Designing an antibody against a HicA family toxin

The target is a HicA family toxin from a type II toxin-antitoxin system of the Terrabacteria group.

Target sequence: MTRLEKLVELFLRKPSEVSFQDVVKVLEAFGYKERPSKSGHRVFTKMGEYAITVPTVKGRRVKQAYVRKILERLGLEEWYEKQHNP

The binder is an antibody Fv with a heavy chain (HC) and a light chain (LC), each numbered sequentially rather than by an antibody scheme.

Starting design: VH: EVQLEQSGAELMKPGASVKISCKATGYTFTSAAMEWIKQRPGHSLEWIGEIQPGDGQTYYNEKVKGKVTFTADASSNTAYMQLSSLTSEDSAVYYCARMGKNGFYWGQGTTLTVSS VL: DIELTQSPATLSVTPGDSVSLSCRASQSVLQAFHWYQQKSHESPRLLIKYVVLLASGIPSRFSGSGSGTDFTLSINSVETEDFGVYFCQQAYSSQATFGGGTKLDIK

Predicted structure:
Amino acid sequence: MTRLEKLVELFLRKPSEVSFQDVVKVLEAFGYKERPSKSGHRVFTKMGEYAITVPTVKGRRVKQAYVRKILERLGLEEWYEKQHNP
Amino acid sequence: EVQLEQSGAELMKPGASVKISCKATGYTFTSAAMEWIKQRPGHSLEWIGEIQPGDGQTYYNEKVKGKVTFTADASSNTAYMQLSSLTSEDSAVYYCARMGKNGFYWGQGTTLTVSS
Amino acid sequence: DIELTQSPATLSVTPGDSVSLSCRASQSVLQAFHWYQQKSHESPRLLIKYVVLLASGIPSRFSGSGSGTDFTLSINSVETEDFGVYFCQQAYSSQATFGGGTKLDIK
Repeated sequence: MTRLEKLVELFLRKPSEVSFQDVVKVLEAFGYKERPSKSGHRVFTKMGEYAITVPTVKGRRVKQAYVRKILERLGLEEWYEKQHNP
Repeated sequence: EVQLEQSGAELMKPGASVKISCKATGYTFTSAAMEWIKQRPGHSLEWIGEIQPGDGQTYYNEKVKGKVTFTADASSNTAYMQLSSLTSEDSAVYYCARMGKNGFYWGQGTTLTVSS
Repeated sequence: DIELTQSPATLSVTPGDSVSLSCRASQSVLQAFHWYQQKSHESPRLLIKYVVLLASGIPSRFSGSGSGTDFTLSINSVETEDFGVYFCQQAYSSQATFGGGTKLDIK
């Protein structure tokens, strides 16, 4: 099982929070890059896509609600299933 | 429902300029970027660039720098692409497109023919 | 720029055949990889996003696989409505690029 698959599996367990760096790794694997933001929120963009804003706790943690939004936005549950149950 | 309606076909002479429009309905116009894509006959799709209608920020493919200008008019929900100094290599179908929940929504295309 | 090489350029099949279309990227695009279908005289249509996810309304006979640099679109039991041109696209870099296309023709 790849590192990306392990990260997605972690997100699918719906933890109360995850590290911000794990969120970055998932978003980057799907083509999103962080861009500067004046709001203090962490903002990720990909060409042709709506931006994804990732609120953090003390710059280090991401709460479950935003992990769920990322799961839904990227279709990660179906994506994970297709890796294991083709 | 998201709909992108493009202006009609254009027949132009070399050296002229043309402005193609893309009117958006069924969503908040300023909430997403508008992409522009070129397809020459017998060739693949070529990304031209995008405009973010909310702040007017533009990004262009390096290959078209100086040829293409994007604008947007939020009051009419319309994005525009202007091509200048037309040559026969500009003859193509041009699409506007944007990402939505159910995939990438494309305009119907605008055929540009440049001939002397 | 990241180059995408599709093969074959043309594939002639009879309805009911199963086929696979290949796309190879000049460098890794991770999961930022999509497939489009374009029928004659129509705009392109998204088939598969992020390597494996079917777009809304796309029949389950379509599937995608691959990772990194090598990607495959599979059509199980081609139907007459499937004839057209198929393009791959990477959305990993800021300069999005498309492959040259594979034309799926009736034999």

The site has two main parts. A target loop running through Lys46, Met47, Gly48, Glu49 and Tyr50 mostly faces the HC, while a largely helical patch that includes Ala29, Phe30, Leu74 and Trp79 faces the LC. Each round edits the running best, beginning with the starting design. All structures and binding changes here are computed predictions, with no measurement to confirm them.

Round 1. The edit is LC glutamine 31 to methionine, in CDR-L1. The glutamine rests against target Leu4, Phe30 and Trp79, hydrogen bonds to Trp79, and shares a backbone hydrogen bond with Ala29. The swap is predicted to diminish binding and is dropped. Methionine keeps the backbone bond but loses the Leu4 contact and the bond to Trp79, so a long, nonpolar side chain may be a poor match here.

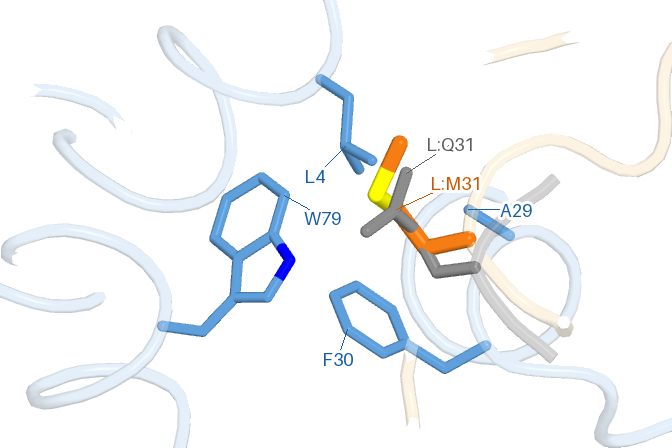
LC glutamine 31 to methionine, with the old side chain in gray, the new one in orange, and target Leu4, Ala29, Phe30 and Trp79 in blue. The close-ups each come from a single predicted structure, whose polar contacts are dashed; a bond that most other predictions lack is treated as absent in the text.

Round 2. In CDR-H3, HC methionine 99, which lies against target Gly48 and Glu49, changes to tyrosine. Predicted binding stays about the same, and methionine remains. Tyrosine touches the same residues and adds a backbone hydrogen bond with Gly48, and the LC also gains contacts. These additions bring no clear benefit.

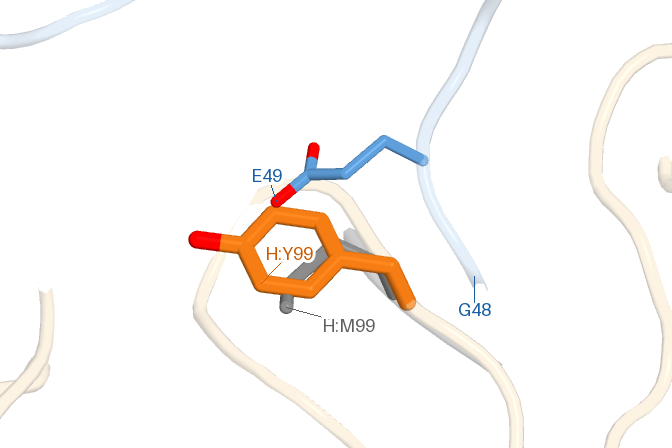
HC methionine 99 to tyrosine, beside target Gly48 and Glu49.

Round 3. LC alanine 91 to leucine alters a CDR-L3 residue that only grazes target Gly31 and Lys46. The prediction is essentially unchanged, so the edit is set aside. Leucine reaches target Met47, but that extra hydrophobic contact seems to be worth little.

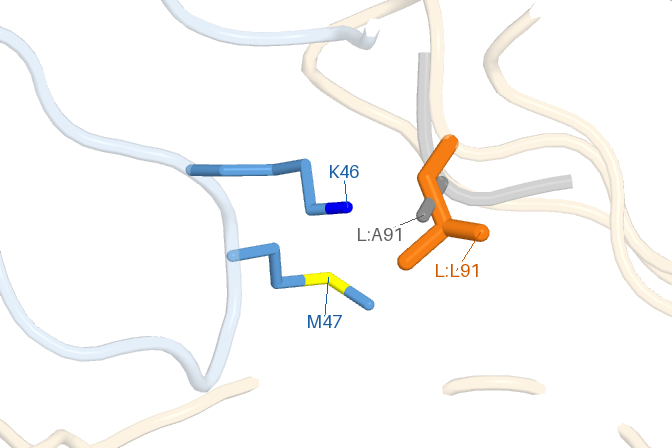
LC alanine 91 to leucine, near target Lys46 and Met47.

Round 4. HC tyrosine 59 to asparagine changes a CDR-H2 residue with no lasting target contact. This is predicted to boost binding, and the variant becomes the running best. Asparagine has no lasting contact either, but other positions shift: HC Met99 meets target Tyr50, LC His34 hydrogen bonds to target Lys46, and LC Tyr50 trades its bond to that lysine for packing. The benefit is probably indirect, with the smaller residue perhaps letting the target loop settle differently.

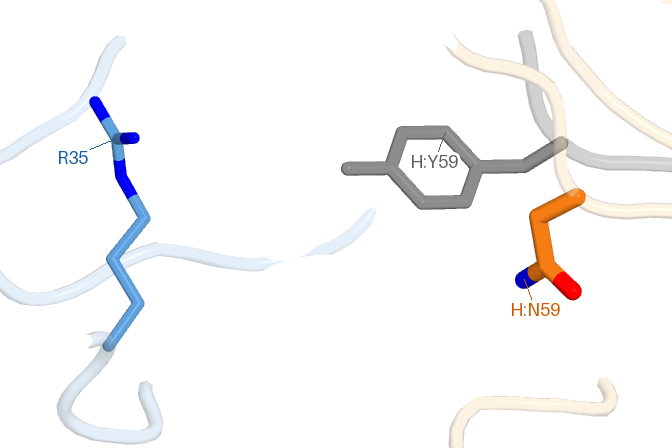
HC tyrosine 59 to asparagine, shown with target Arg35.

Round 5. Two edits come together, HC serine 31 to threonine and LC glutamine 89 to tyrosine. The serine sits against target Tyr50, and the glutamine brushes target Met47. The pair is predicted to diminish binding, and neither is kept. Threonine makes only faint contact with target Ala51, while the new tyrosine finds no regular partner. Lost packing on target Tyr50 could matter, though the two edits cannot be separated.

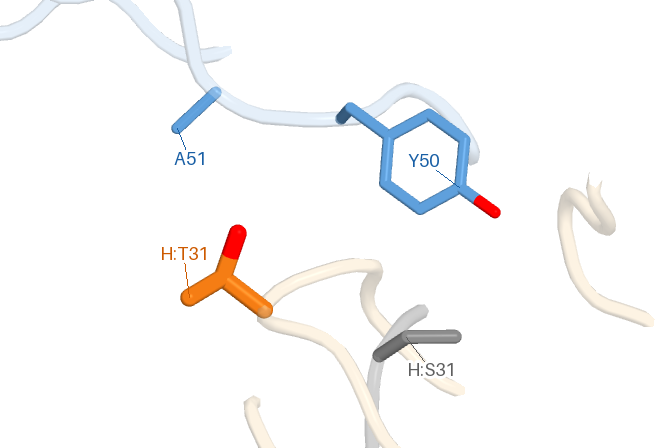
HC serine 31 to threonine, beside target Tyr50 and Ala51.

Round 6. HC glycine 100 to arginine places a long, charged side chain where CDR-H3 skims target Tyr50. Binding is predicted to diminish, so glycine stays. Arginine both packs against that tyrosine and hydrogen bonds to it, but HC Met99 loses its own contact there. The arginine may displace its neighbor, or the loop may need glycine's flexibility.

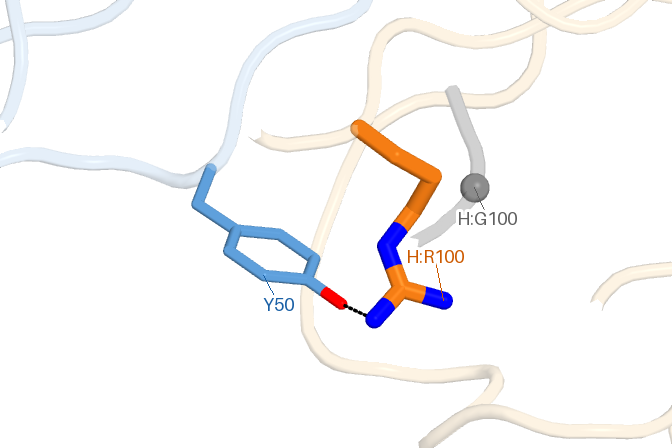
HC glycine 100 to arginine, next to target Tyr50.

Round 7. The edit is LC tyrosine 50 to tryptophan, in CDR-L2, where the tyrosine lies against target Phe30, Lys46 and Leu74. A boost in binding is predicted, and the edit joins the running best. Tryptophan keeps those partners, extends to target Tyr32 and Glu49, and hydrogen bonds to the Phe30 backbone. Nearby, the backbone of LC Val52 gains a bond to target Lys82. The larger ring probably covers this partly hydrophobic surface more fully, with its NH supplying a hydrogen bond donor.

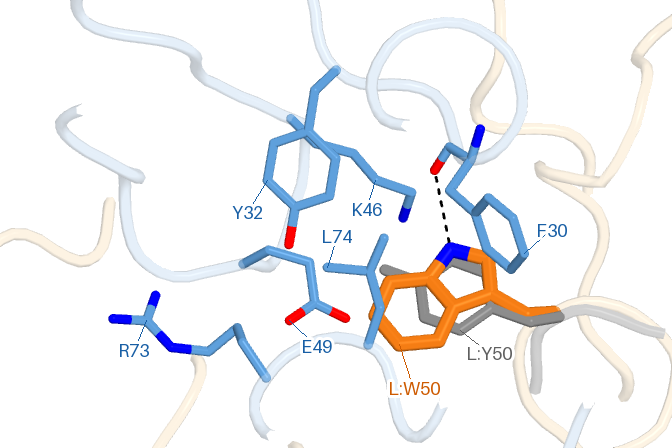
LC tyrosine 50 to tryptophan, among target Phe30, Tyr32, Lys46, Glu49 and Leu74.

Round 8. LC tyrosine 92 to leucine replaces a CDR-L3 residue in light contact with target Glu28 and Lys33. Predicted binding holds level, and tyrosine is retained. Leucine grazes the same residues and target Gly31, suggesting that neither side chain contributes much.

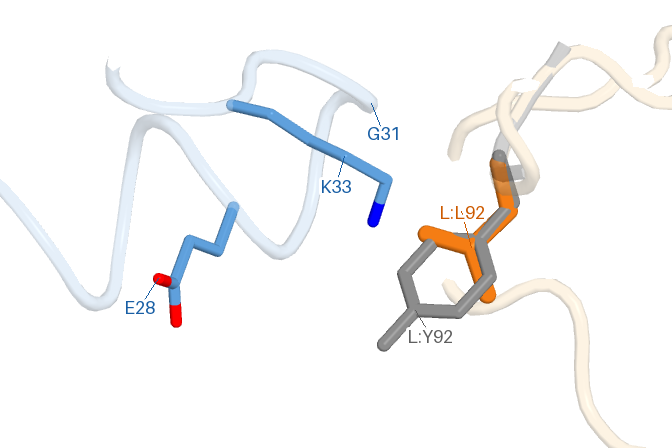
LC tyrosine 92 to leucine, near target Glu28, Gly31 and Lys33.

Round 9. LC leucine 53, which nestles against target Gly75, Glu78 and Trp79, changes to isoleucine. This is predicted to diminish binding sharply and is discarded. Isoleucine keeps Glu78 and Trp79 but loses Gly75, and LC Trp50 stops packing against target Lys46. The two side chains are isomers, so shape is the likely cause: branching closer to the backbone may spoil the fit of CDR-L2.

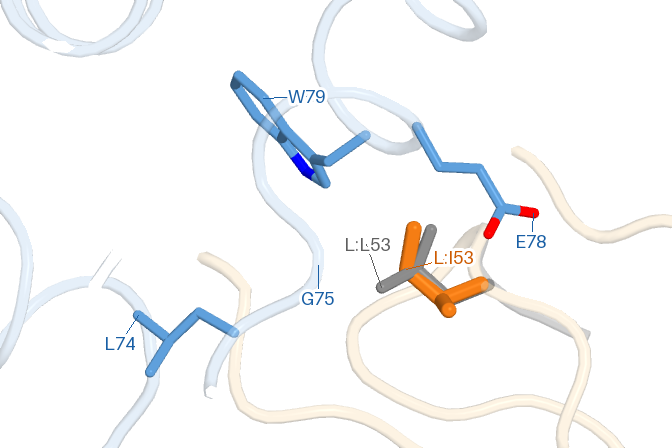
LC leucine 53 to isoleucine, with target Leu74, Gly75, Glu78 and Trp79.

Round 10. HC asparagine 59 to tyrosine restores the starting residue at a position that still has no lasting target contact. Binding is predicted to diminish greatly, so asparagine stays. Tyrosine again has no regular partner, yet HC Met99 loses target Tyr50, and LC Trp50 loses target Tyr32 and Lys46. This agrees with round 4 and suggests that position 59 influences how the rest of the interface sits.

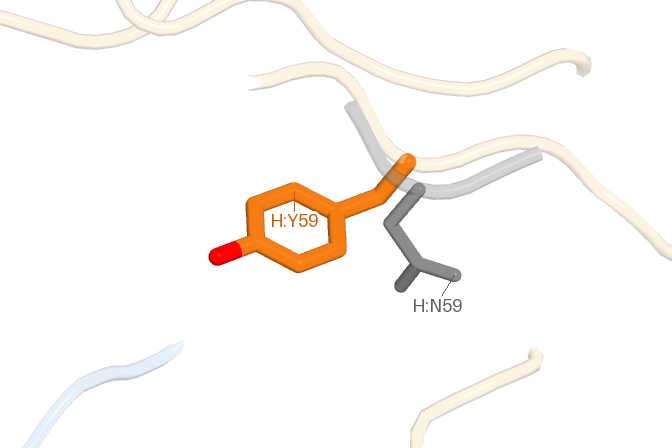
HC asparagine 59 to tyrosine, with no target residue near enough to draw.

Round 11. In CDR-H1, the edit is HC serine 31 to phenylalanine. In the running best, the serine just brushes target Tyr50. The change is predicted to diminish binding by a wide margin and is not kept. The variant cannot be placed reliably on the target, so its contacts are unknown. One possibility is that the position lacks room for a ring.

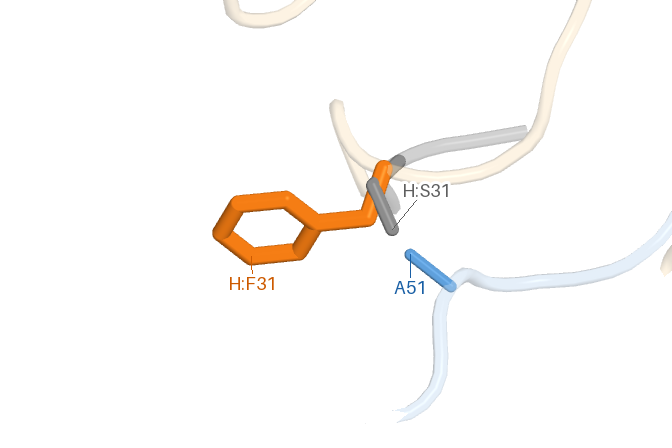
HC serine 31 to phenylalanine, shown with target Ala51.

Round 12. HC methionine 99 to glutamate is paired with LC glutamine 31 to alanine. The methionine touches target Glu49 and Tyr50, while the glutamine has its original contacts with target Leu4, Ala29, Phe30 and Trp79. Together they are predicted to boost binding, and both enter the running best. Glutamate keeps the packing and hydrogen bonds to the backbones of target Gly48 and Tyr50, despite the like charge of nearby Glu49. Alanine retains the backbone bond to Ala29 and still touches Phe30 and Trp79. The new bonds may outweigh the repulsion, but neither edit can be credited alone.

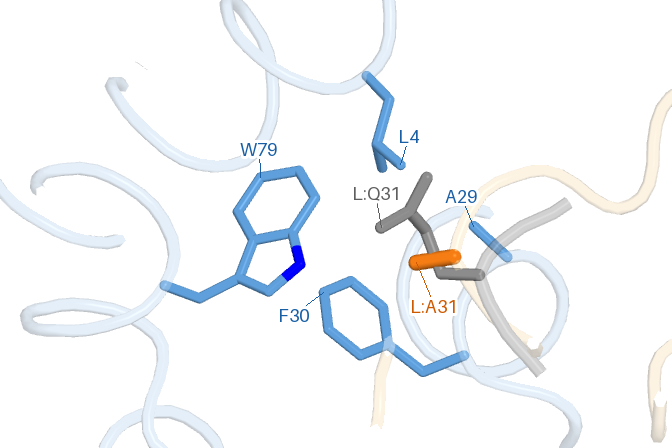
LC glutamine 31 to alanine, beside target Leu4, Ala29, Phe30 and Trp79.

Round 13. The edits are HC glutamine 52 to methionine and LC alanine 31 to phenylalanine. The glutamine skims target Arg35 and Thr45, and the alanine meets target Ala29, Phe30 and Trp79. The combination is predicted to diminish binding, and both are dropped. Methionine makes no lasting contact, while phenylalanine adds target Leu4 and Glu5. Elsewhere, LC Val52 loses its bond to target Lys82 and LC Ala96 loses target Met47. Bulk at LC position 31 may shift the chain, which would fit round 1, though the methionine could also be responsible.

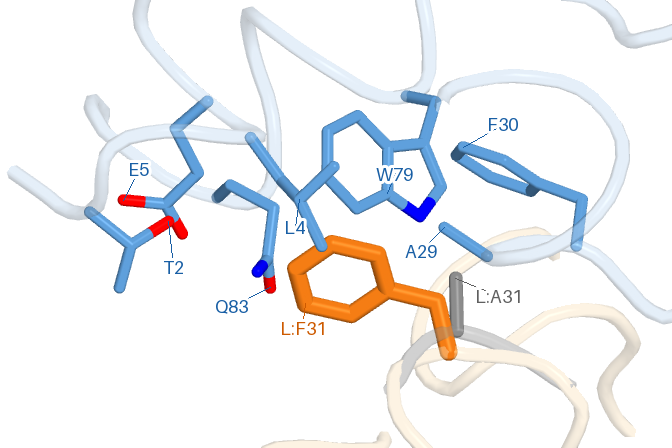
LC alanine 31 to phenylalanine, among target Leu4, Glu5, Ala29, Phe30 and Trp79.

Round 14. HC glutamine 52 to aspartate accompanies HC glutamate 99 to phenylalanine. The glutamine grazes target Arg35 and Thr45, while the glutamate bonds to the target backbone at Gly48 and Tyr50. Diminished binding is predicted, leaving the running best as it is. Aspartate forms a salt bridge with Arg35, but HC Asp55 loses its own. Phenylalanine lies along the loop without glutamate's hydrogen bonds. The pair seems to give up those bonds while merely relocating a salt bridge.

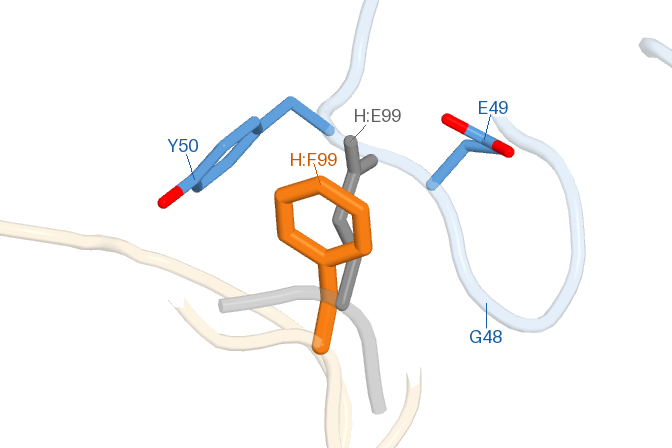
HC glutamate 99 to phenylalanine, beside target Gly48, Glu49 and Tyr50.

Round 15. HC arginine 98 to tryptophan changes a CDR-H3 residue now in faint contact with target Gly48 and Tyr50. It is predicted to diminish binding, so arginine remains. Tryptophan hardly reaches Tyr50, and although some packing appears elsewhere, HC Glu99 loses its bonds to the target backbone. The bulky ring probably disturbs its neighbor's alignment.

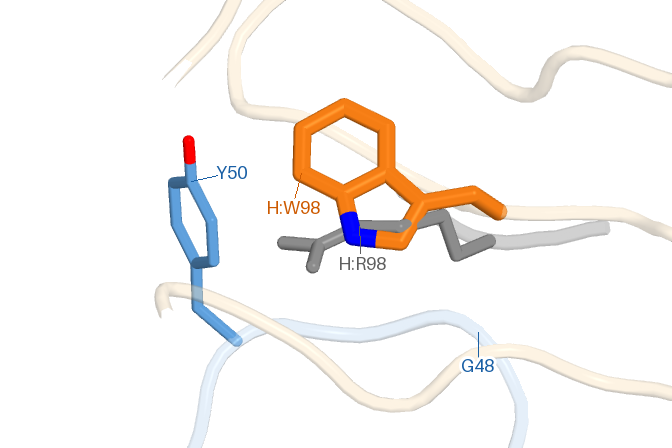
HC arginine 98 to tryptophan, near target Gly48 and Tyr50.

Round 16. HC glutamate 50 to lysine comes with HC phenylalanine 104 to tryptophan. The glutamate brushes target Met47 and Gly48, and the phenylalanine rests on Gly48. These edits are predicted to diminish binding and are left behind. Lysine only grazes target Thr45, while tryptophan adds contact with Met47. Meanwhile, HC Glu99 loses its backbone bond with Gly48, and HC Glu35 and LC Ala96 lose packing on the same loop. Either the reversed charge or the larger ring could be unsettling it.

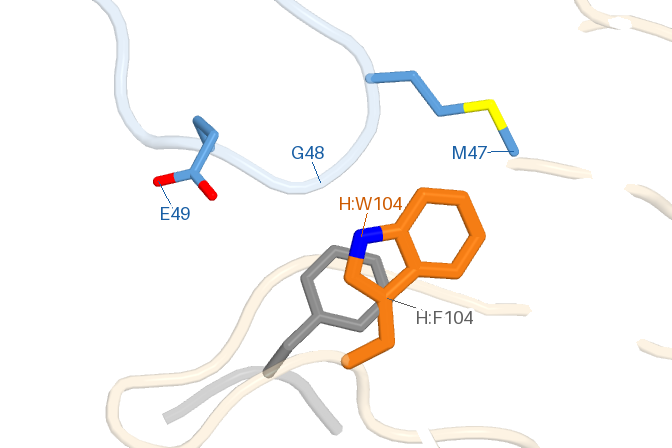
HC phenylalanine 104 to tryptophan, with target Met47, Gly48 and Glu49.

Round 17. LC alanine 32, which shares a backbone hydrogen bond with target Ala29, changes to glutamine. The edit is predicted to diminish binding severely, and alanine stays. No dependable model of the complex emerges, so contacts cannot explain the result. With the backbones so close, a longer side chain may simply not fit.

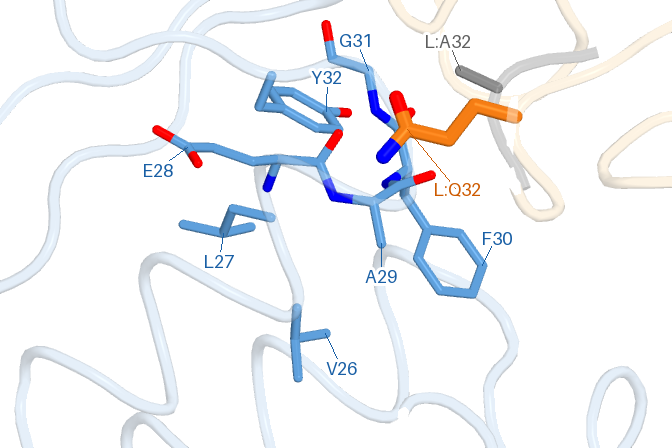
LC alanine 32 to glutamine, overlaid on the earlier design's pose beside target residues Val26 through Tyr32.

The overall best is the design from round 12. It carries HC tyrosine 59 to asparagine, HC methionine 99 to glutamate, LC glutamine 31 to alanine and LC tyrosine 50 to tryptophan, which together are predicted to boost binding greatly over the start. Its interface is modelled with confidence.

Final design: VH: EVQLEQSGAELMKPGASVKISCKATGYTFTSAAMEWIKQRPGHSLEWIGEIQPGDGQTNYNEKVKGKVTFTADASSNTAYMQLSSLTSEDSAVYYCAREGKNGFYWGQGTTLTVSS VL: DIELTQSPATLSVTPGDSVSLSCRASQSVLAAFHWYQQKSHESPRLLIKWVVLLASGIPSRFSGSGSGTDFTLSINSVETEDFGVYFCQQAYSSQATFGGGTKLDIK

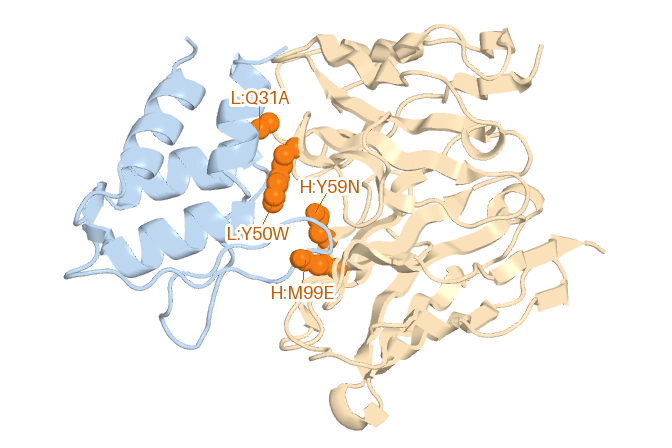
The whole final complex, with the target in pale blue, the binder in pale orange, and side chains that differ from the start as orange spheres.

On the target's helical patch, the predictions favor hydrophobic side chains of a particular shape. Tryptophan at LC position 50 spans target Phe30, Tyr32, Lys46 and Leu74, and leucine at LC position 53 fits against Gly75, Glu78 and Trp79. Small residues suit LC positions 31 and 32, where the backbone bonds to target Ala29, although alanine 31 is only tested alongside another edit.

Along the target loop, the predictions favor hydrogen bonds to the exposed backbone, supplied by HC Glu35 and Glu99, the other half of that paired edit. HC Ser31, Ala32 and Phe104 provide packing. Around them, HC Asp55 and LC Lys49 form salt bridges with target Arg35 and Glu49 respectively, and LC His34 bonds to target Lys46. Asparagine is preferred to tyrosine at HC position 59, even without direct contact.

The predictions argue against isoleucine at LC position 53, against larger residues at HC positions 31 and 100 or LC position 32, and against bulky nonpolar ones at LC position 31 or HC position 98. Above all, they disfavor gaining a local contact at the expense of the hydrogen bonds to the target loop's backbone.